Side-chain swaps in an antibody Fv against an Acinetobacter HTH iclR-type domain

The binder covers a surface that runs from the end of one helix, through a turn and along a strand, to a second helix. It belongs to an HTH iclR-type domain-containing protein from Acinetobacter. All structures and binding effects described here are computed, and none is measured.

Target: MNPNQKSVSNQVLAVGRTIGVLKFAVNETKPFQVSDVAKSVNDVNSFTVLRYIKTLIELGYIEKTTCFKYQATSLAKELINVSH

Starting Fv: VH: DVQLQESGPSLVKPSQTLSLTCSVTGDIERVSFLSWIRKFPGNRLEYMGYVSRIGRTYYNPSLKSRISITRDTSKNQYYLDLNSVTTEDTATYYCANSSLEYWGQGTLVTVSA VL: DIVLTQSPATLSVTPGNSVSLSCRASQSIRGFLHWYQQKSHESPRLLIKYADERASGIPSRFRGRGRGTRFRLSINSVETEDFGMYFCQQSRRLPYTFGGGTKLEIK

The two are predicted to dock like this:
Amino acid sequence: MNPNQKSVSNQVLAVGRTIGVLKFAVNETKPFQVSDVAKSVNDVNSFTVLRYIKTLIELGYIEKTTCFKYQATSLAKELINVSH
Amino acid sequence: DVQLQESGPSLVKPSQTLSLTCSVTGDIERVSFLSWIRKFPGNRLEYMGYVSRIGRTYYNPSLKSRISITRDTSKNQYYLDLNSVTTEDTATYYCANSSLEYWGQGTLVTVSA
Amino acid sequence: DIVLTQSPATLSVTPGNSVSLSCRASQSIRGFLHWYQQKSHESPRLLIKYADERASGIPSRFRGRGRGTRFRLSINSVETEDFGMYFCQQSRRLPYTFGGGTKLEIK
């Protein structure tokens, strides 16, 4: 990622990518690894995916399990499961 | 591995503020948000609320404006304040992680004149 | 709030026999139902998460099932260390709520 590259439409690309990680996590039924997410989120390497996961841990939406795996919290599952 | 431990006074007088600390050691990423739960005499459990690592909170409406849950970002310590207590607040107080899998040992707080 | 109703309130069993505990939710909680054991002077111990997944280190004689509003915890061949209180807990909506408990005691 080039930090000097101007975004296309004043988007903060990390927000969209982080939401993508959150949606992936909520749809998983078992603990997942960083590599599982990286396969699902285009244009983002595993190191950057880990940074998004750690941010979501801080926000209360992902928590770490044993053996370098992660899972969505109940807060995340409730957030995504908004009725329409 | 992660350990949680409650600390604070075991006796509080009515109308005072009950203040407890939860200390978290070990793998802190297993605590995405920290919850407080209490168990009344008679085995009734009540979820009190949580605070996330960035300070976002939820409080059970049953406790209304009496409750405050906070975090010290530098010490991995979490705090519970419950204002204007009555004898009805006598309970064992626990802290637990987001999944309610890791619990402290609990601390009995008696509210008595 | 989502009310969880556990039955029976007390269950007397001879070690070696099997039992089943019930938890009913006042509205659908899908699979967001968890089971805990609590023995005297101990903290709650997570047994089953998300209706049917055993937590780490939980013996296979503990099995959970259910979905929606009706859930059960089965204990095959009850052992003496299994006596104590059992609670269900829902995480579908805040505030999270607990059932009133089932006491498992020796007959």
């Amino acid at each position: 990622m080039n930090p000097n590259q101007k975004s296309v439409s004043n988007q903060v690309l990390a927000v969209g990518r982080t939401i993508g990680v959150l949606k992936f996590a909520v749809n998983e039924t078992k603990p997942f690894q960083v590599s599982d997410v990286a396969k699902s989120v285009n244009d983002v390497n595993s190191f950057t995916v880990l940074r998004y996961i750690k941010t979501l841990i801080e926000l209360g939406y992902i928590e770490k399990t044993t053996c370098f795996k992660y899972q969505a919290t109940s807060l995340a599952k409730e957030l995504i499961n908004v009725s329409h | 591995d992660v350990q949680l431990q409650e600390s604070g006074p075991s006796l509080v007088k009515p109308s005072q503020t009950l203040s407890l600390t939860c200390s978290v050691t070990g793998d802190i990423e297993r605590v995405s948000f920290l919850s407080w739960i209490r168990k009344f005499p008679g085995n009734r459990l009540e979820y009190m609320g949580y605070v996330s690592r960035i300070g976002r909170t939820y409080y059970n409406p049953s406790l209304k404006s009496r409750i405050s849950i906070t975090r010290d970002t530098s010490k991995n310590q979490y705090y519970l304040d419950l204002n204007s207590v009555t004898t009805e607040d006598t309970a064992t107080y626990y802290c637990a992680n987001s999944s309610l899998e890791y619990w402290g040992q609990g601390t009995l707080v008696t509210v008595s004149a | 709030d989502i009310v969880l109703t556990q039955s029976p309130a007390t269950l007397s069993v001879t070690p070696g026999n099997s039992v089943s505990l019930s938890c009913r939710a006042s509205q659908s909680i899908r699979g967001f139902l968890h089971w805990y054991q609590q023995k005297s002077h101990e903290s709650p111990r997570l047994l089953i998460k998300y209706a049917d997944e055993r937590a780490s280190g939980i013996p296979s004689r503990f099995r959970g099932r259910g979905r929606g509003t009706r859930f059960r915890l089965s204990i095959n061949s009850v052992e003496t260390e299994d006596f104590g209180m059992y609670f269900c807990q829902q995480s579908r909506r805040l505030p999270y709520t607990f059932g009133g408990g089932t006491k498992l005691e020796i007959k």

Numbering is sequential along each chain. On the target, the first helix presents K54, I57, E58 and L59, the turn G60 and Y61, the strand I62 to T65, and the second helix S74, L75, K77 and E78. Each trial is compared with the baseline, the best design so far, which is initially the starting Fv.

Trial 1. Heavy-chain S99Y + light-chain L94I alters CDR-H3 and CDR-L3. The serine hydrogen-bonds to target E63, while the leucine grazes target L75 and E78. The result is a large predicted loss, with no reliable binding pose. A tyrosine ring may not fit where a short hydroxyl side chain meets E63, although either swap could be responsible.

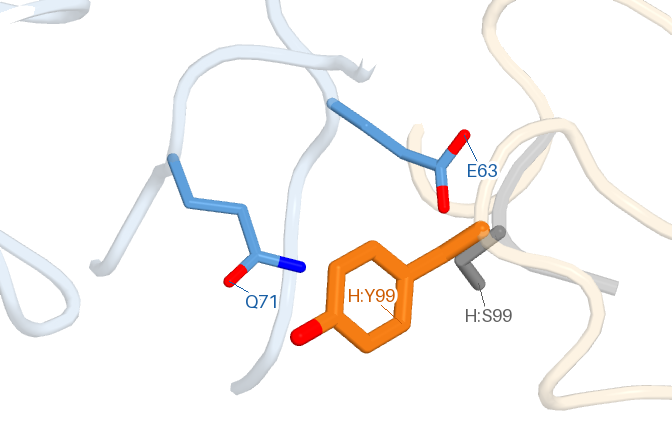
Heavy-chain S99Y near target E63 and Q71, with the old side chain gray, the new one orange and target residues blue. Here and below, any dashes link polar atoms that lie close in one sampled model; some don't hold up in repeat predictions, and the text doesn't count them.

Trial 2. In heavy-chain S52N + light-chain F32Y, the CDR-H2 serine lies at the fringe of target E58 and L59, and the CDR-L1 phenylalanine rests against target K77. Predicted binding is essentially unchanged, so the baseline stands. The asparagine packs against L59 and hydrogen-bonds to its backbone, and the tyrosine keeps K77 while bonding to the backbone of target V82. Heavy-chain R30 gains a bond to the target T65 backbone, but heavy-chain R56 loses its bond to target Y61. New hydrogen bonds may only repay the cost of displacing water.

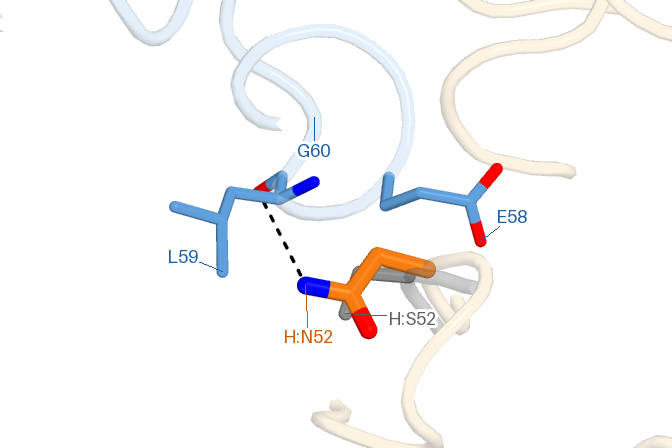
Heavy-chain S52N beside target E58, L59 and G60.

Trial 3. Heavy-chain Y50D + light-chain R93K replaces a CDR-H2 tyrosine lying against target L75 and a CDR-L3 arginine with no stable contact. The predicted effect is strongly negative, and the complex cannot be modelled with confidence. The aspartate is the likelier cause, since it puts a charge where an aromatic ring covered a leucine.

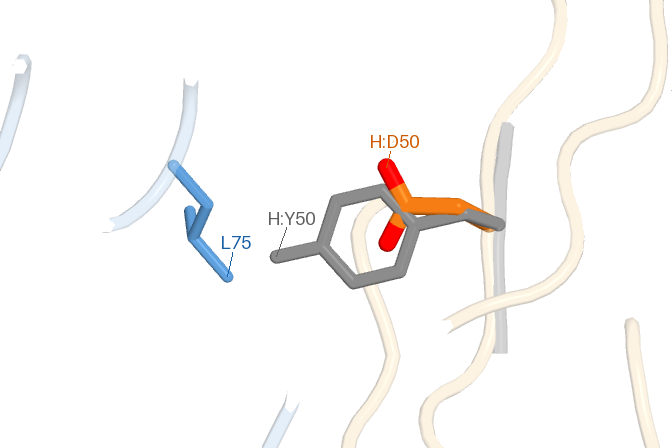
Heavy-chain Y50D with target L75.

Trial 4. Heavy-chain D27A + S98Y changes the CDR-H1 aspartate that forms a salt bridge with target K64 and the CDR-H3 serine that hydrogen-bonds to target E63. A large predicted loss follows, leaving no dependable pose. Alanine cannot pair with the lysine, and tyrosine may crowd the glutamate, so both neighboring charges on the strand could lose a partner.

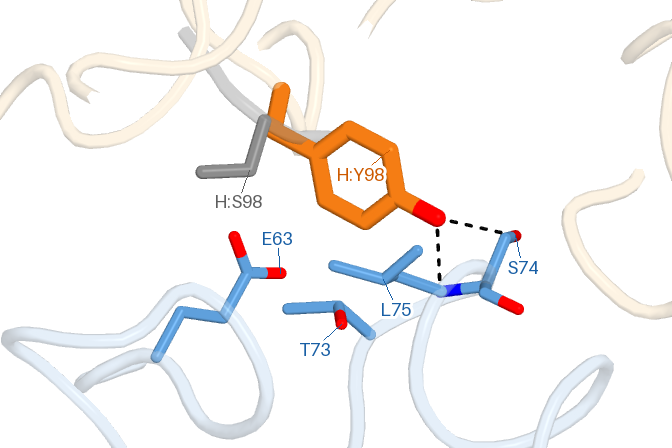
Heavy-chain S98Y near target E63, T73, S74 and L75.

Trial 5. Heavy-chain I54L + light-chain R92E involves a CDR-H2 isoleucine packed against target E58 and L59 and a CDR-L3 arginine that brushes target E78 and N81. Together they give a large predicted loss and an uncertain pose. The new glutamate may repel E78, or leucine's different branching may suit the helix end poorly.

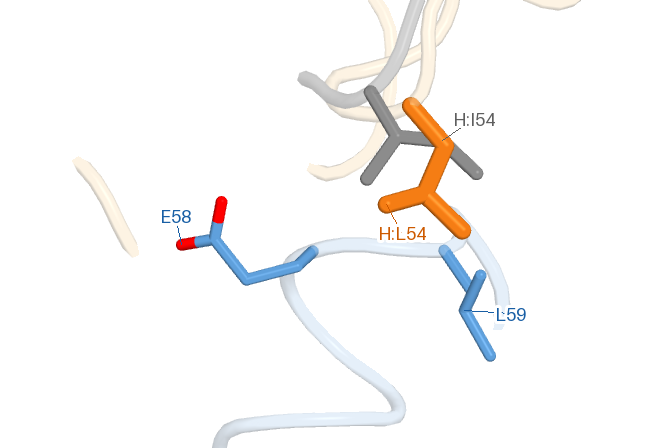
Heavy-chain I54L near target E58 and L59, with the variant superposed on the baseline pose.

Trial 6. Heavy-chain R30S + S52G + light-chain Y96V shortens side chains in CDR-H1, CDR-H2 and CDR-L3. The arginine lies along target K64, the serine skims target E58 and L59, and the tyrosine rests on target S74. The predicted effect is sharply negative, and no trustworthy pose emerges. Removing packing surface across the site at once is a plausible cause.

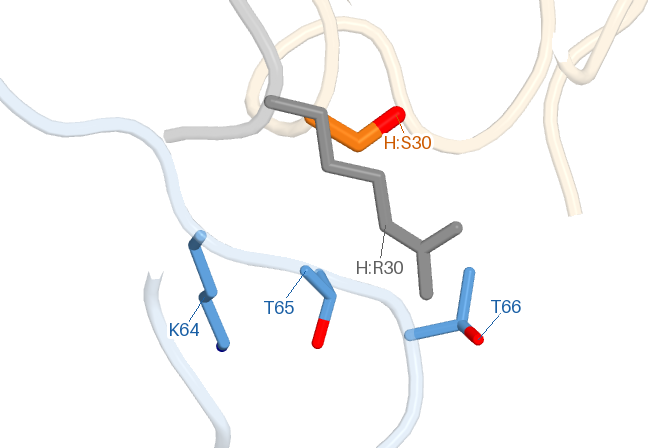
Heavy-chain R30S near target K64, T65 and T66.

Trial 7. Heavy-chain S32G + light-chain R92K swaps a CDR-H1 serine that hydrogen-bonds to the backbone of target I57, G60 and I62, and the arginine near target E78 and N81. The outcome is a predicted loss. Glycine only grazes the turn, and lysine only grazes E78. Heavy-chain R56 gains a bond to the target L59 backbone, and heavy-chain S98 meets target T73. These apparently cannot replace a hydroxyl that satisfies the turn's backbone groups.

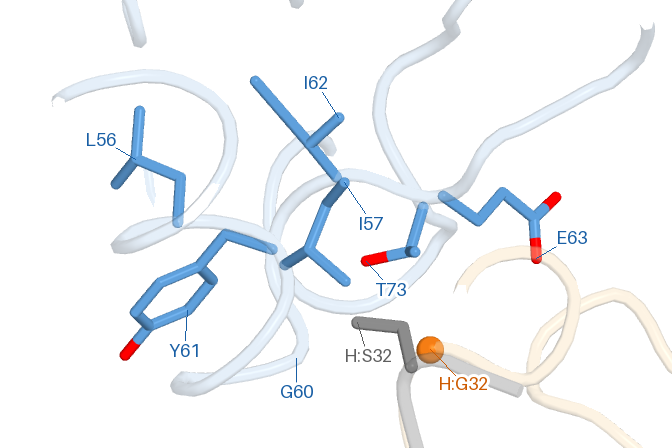
Heavy-chain S32G amid target I57, G60, I62 and E63.

Trial 8. Heavy-chain R30S + S32G + S98N alters the arginine along target K64, the serine in the target's turn and the serine bonded to target E63. This combination brings a large predicted loss, without a credible pose. Glycine again lacks the hydroxyl for the turn, and the other swaps may further weaken the hold on the strand.

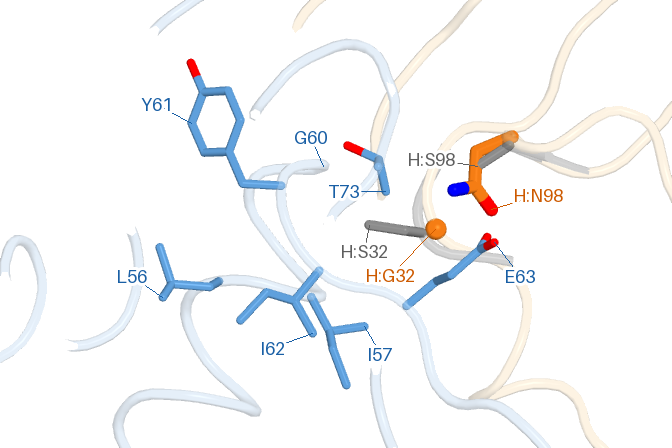
Heavy-chain S32G + S98N near target G60, I62, E63 and T73, with the variant superposed on the baseline pose.

Trial 9. Light-chain S91Y + L94V lies within CDR-L3, where the serine hydrogen-bonds to target S74 and the leucine lightly touches target L75 and E78. The predicted effect is negative. The tyrosine bonds to the backbone of target T29 and, through its own backbone, to target K77, while the valine packs against E78. However, the pose shifts, breaking the salt bridges from heavy-chain D27 and E29 to target K64 and K54. The ring probably gains its contacts by displacing the Fv.

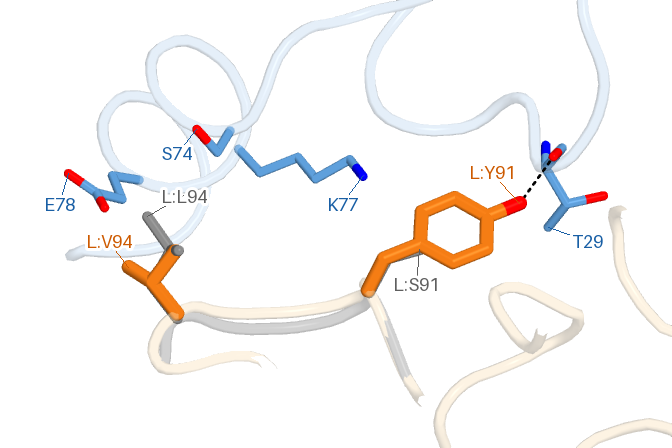
Light-chain S91Y + L94V near target T29, S74, K77 and E78, with the baseline binder superposed on the variant's pose.

Trial 10. Heavy-chain E29D + R30F changes adjacent CDR-H1 residues. The glutamate forms a salt bridge with target K54, touches target I57 and K64, and pairs backbone to backbone with K64, against which the arginine also lies. The pair yields a predicted gain and becomes the baseline. Aspartate keeps the glutamate's contacts, and phenylalanine spreads across target K64, T65 and T66. A ring plausibly covers the strand better while removing a positive charge beside a lysine, although neither swap is tested alone. Light-chain K49 and Y50 gain hydrogen bonds to target Q71 and S74, respectively, and heavy-chain R56 trades its bond to target Y61 for one to the L59 backbone.

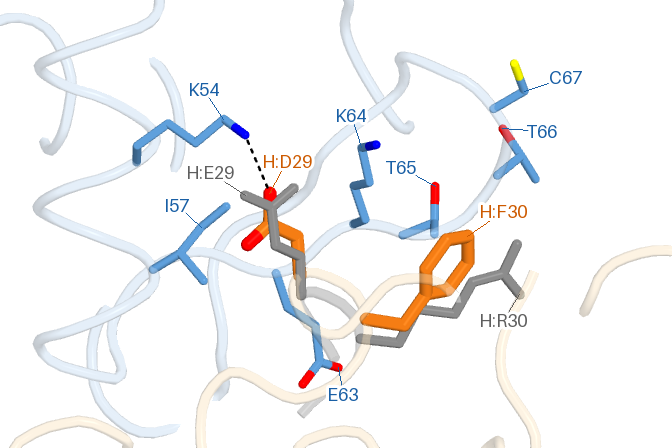
Heavy-chain E29D + R30F with target K54, I57, K64, T65 and T66.

Trial 11. Heavy-chain D29S + S32R replaces the aspartate paired with target K54 and the serine bonded into the target's turn. The predicted loss is large, and the pose becomes unreliable. Serine cannot form the salt bridge, and arginine is probably too long for the space beside the turn.

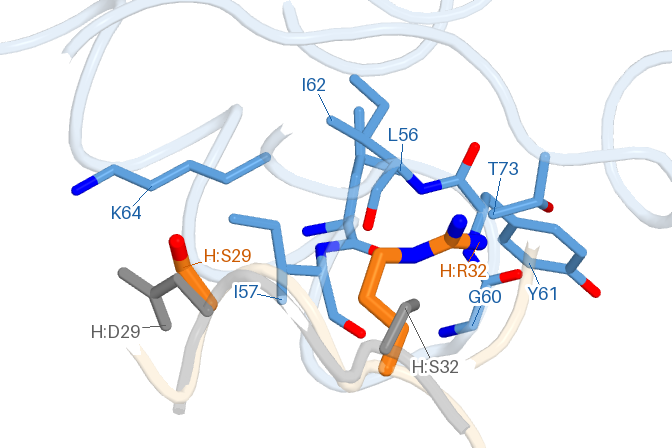
Heavy-chain D29S + S32R near target I57, G60, I62 and K64, with the variant superposed on the baseline pose.

Trial 12. In heavy-chain F33Y + R53Q + I54V, the CDR-H1 phenylalanine covers target G60, T73 and L75, the CDR-H2 arginine touches target I57 and E58, and the isoleucine touches E58. The predicted effect is about neutral, and the baseline is retained. Tyrosine preserves the ring's contacts. Glutamine and valine both pack against E58 and pair backbone to backbone with it, and valine also reaches target L59. These positions appear to tolerate such changes.

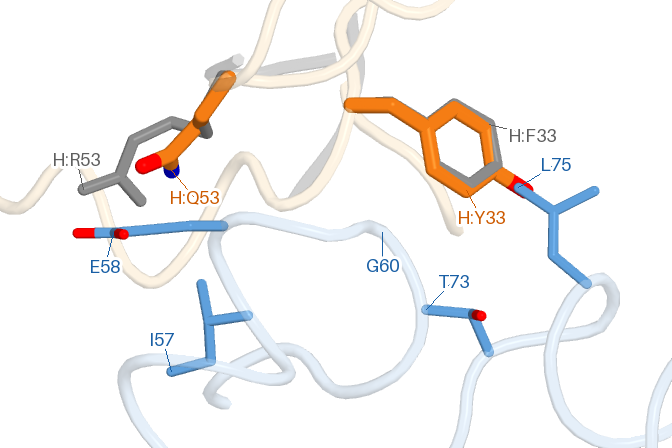
Heavy-chain F33Y + R53Q with target I57, E58, G60, T73 and L75.

Trial 13. Heavy-chain S32G + R56F exchanges the serine in the target's turn and the CDR-H2 arginine bonded to the backbone of target L59. The variant shows a large predicted loss. Glycine makes only glancing contact, phenylalanine packs against L59 without a hydrogen bond, and light-chain Y50 loses its bond to target S74. Nonpolar contact seems a poor substitute for polar bonds around this helix end.

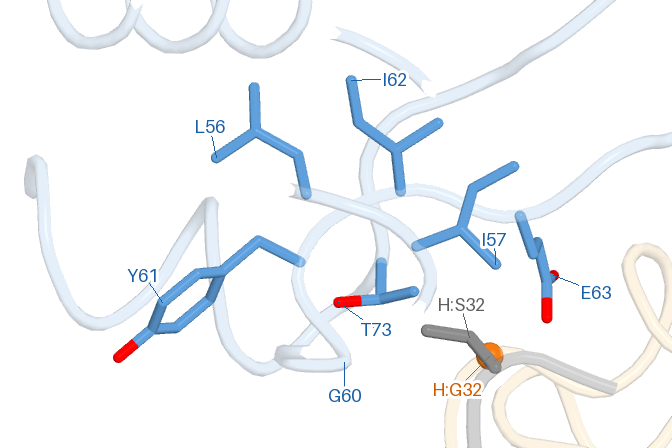
Heavy-chain S32G within reach of target I57, G60, I62 and E63.

Trial 14. Heavy-chain S52T + E101K + light-chain Y96W changes a serine that grazes target E58, a CDR-H3 glutamate with no stable contact, and a tyrosine now only brushing target S74 and L75. The predicted effect is positive, and all three swaps enter the baseline. Threonine packs against target L59, and tryptophan against S74 and L75. The added methyl and larger ring probably cover the leucines better, outweighing the loss of a salt bridge from light-chain R92 to target E78 and of heavy-chain backbone bonds to target E63. The lysine makes no lasting contact, so its contribution is unclear.

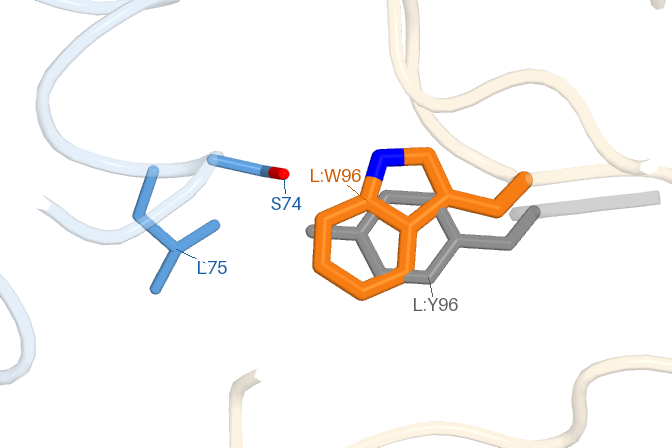
Light-chain Y96W beside target S74 and L75.

Trial 15. Heavy-chain D29V + Y50T + S99A replaces the aspartate paired with target K54, the tyrosine against target L75 and the serine bonded to target E63. A large predicted loss results. Valine touches only target K64, threonine has no stable contact, and alanine keeps only a backbone bond to E63. Heavy-chain S32 also loses its hold on target G60. Each swap removes an interaction, so the cost may be shared.

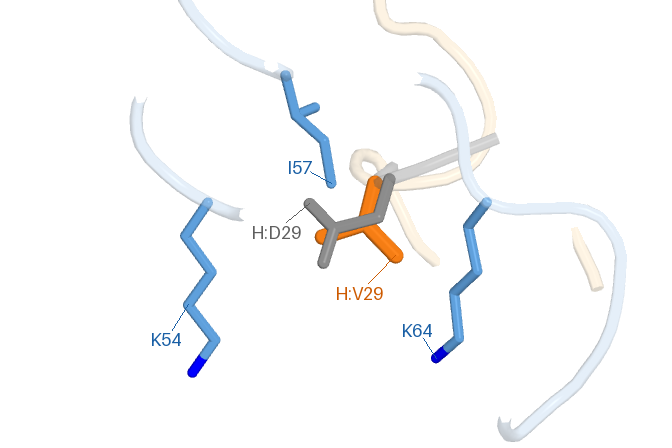
Heavy-chain D29V with target K54, I57 and K64.

Trial 16. Heavy-chain S32Q + Y50P + light-chain Y50D alters the serine in the target's turn, the tyrosine against target L75, and a CDR-L2 tyrosine that bonds to target S74 and rests on K77. The predicted effect is strongly negative, with no convincing pose. Glutamine may overfill the turn, and the second helix stands to lose both rings.

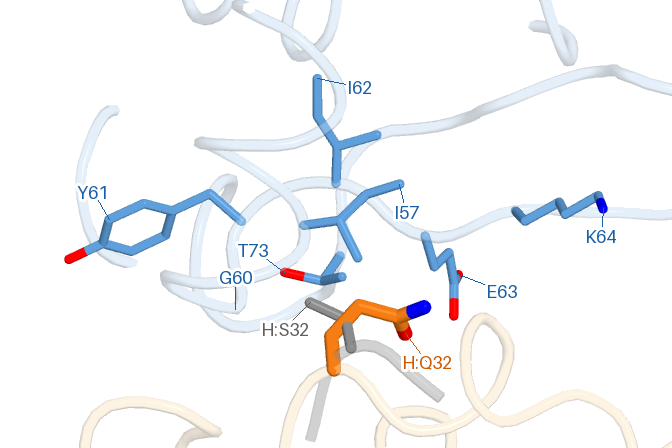
Heavy-chain S32Q near target I57, G60, I62 and E63.

Trial 17. Heavy-chain S32G + F33M + light-chain F32S swaps the serine in the target's turn, the ring over target G60, T73 and L75, and the ring against target K77. This gives a predicted loss. Glycine bonds through its backbone to target E63, methionine retains only L75, and the new serine merely skims target E78 and H84. Light-chain W96 also slips off L75. Reduced aromatic packing probably compounds the missing hydroxyl.

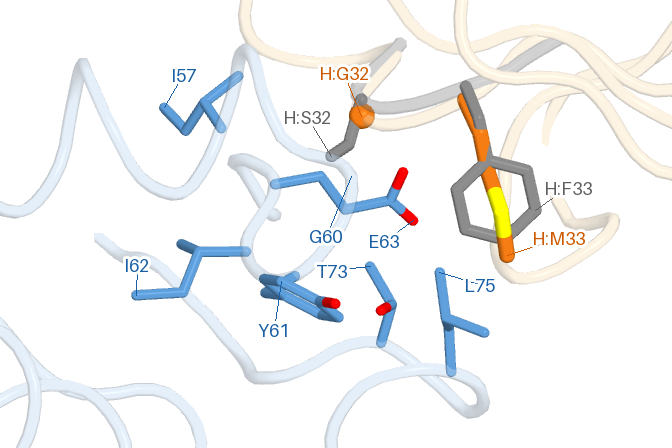
Heavy-chain S32G + F33M with target G60, I62, E63, T73 and L75.

Trial 18. Heavy-chain R56W + light-chain R30D + R92L replaces the arginine bonded to the target L59 backbone, a CDR-L1 arginine grazing target N81, and the arginine near target E78 and N81. The predicted effect is negative. Tryptophan packs against L59 and target Y61, aspartate has no stable contact, and leucine only brushes E78. As with phenylalanine, the ring may not repay the lost hydrogen bond, and removing positive charge near E78 could also matter.

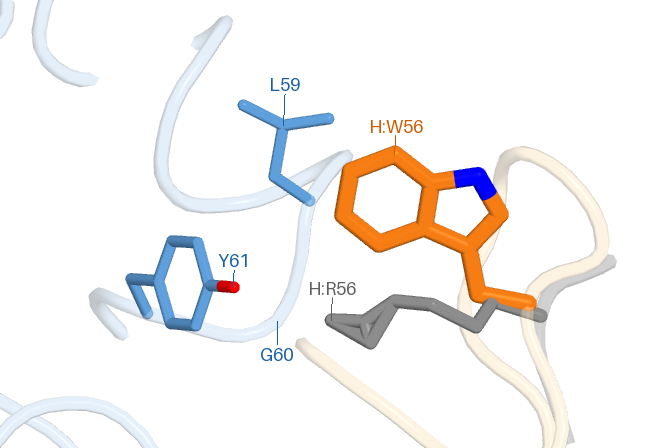
Heavy-chain R56W beside target L59, G60 and Y61.

The best design comes from trial 14 and carries heavy-chain E29D + R30F + S52T + E101K and light-chain Y96W. It shows a large predicted gain over the starting Fv, and its interface is modelled with confidence.

Final Fv: VH: DVQLQESGPSLVKPSQTLSLTCSVTGDIDFVSFLSWIRKFPGNRLEYMGYVTRIGRTYYNPSLKSRISITRDTSKNQYYLDLNSVTTEDTATYYCANSSLKYWGQGTLVTVSA VL: DIVLTQSPATLSVTPGNSVSLSCRASQSIRGFLHWYQQKSHESPRLLIKYADERASGIPSRFRGRGRGTRFRLSINSVETEDFGMYFCQQSRRLPWTFGGGTKLEIK

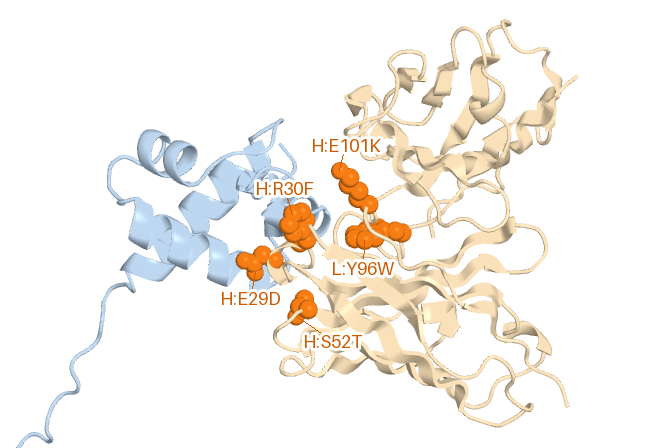
The final complex, with the target pale blue, the binder pale orange and side chains that differ from the start as orange spheres.

Because every trial combines swaps, preferences at single positions remain inferences. At the target's turn and strand, the predictions favor small hydroxyl side chains: heavy-chain S32 for the backbone of I57, G60 and I62, and heavy-chain S98 and S99 for E63. They favor acids at heavy-chain 27 and 29 for target K64 and K54, with a phenylalanine at heavy-chain 30 over the strand. Target L59 appears suited to compact branched residues at heavy-chain 52 and 54, with heavy-chain R56 bonding to its backbone. Along the second helix, the predictions favor aromatic rings at heavy-chain 33 and 50 and light-chain 32, 50 and 96, alongside a small light-chain S91.

They disfavor removing or enlarging the hydroxyl side chains at the turn and strand, neutralizing the acids, shrinking the rings, and placing a bulky aromatic at heavy-chain 56 or light-chain 91.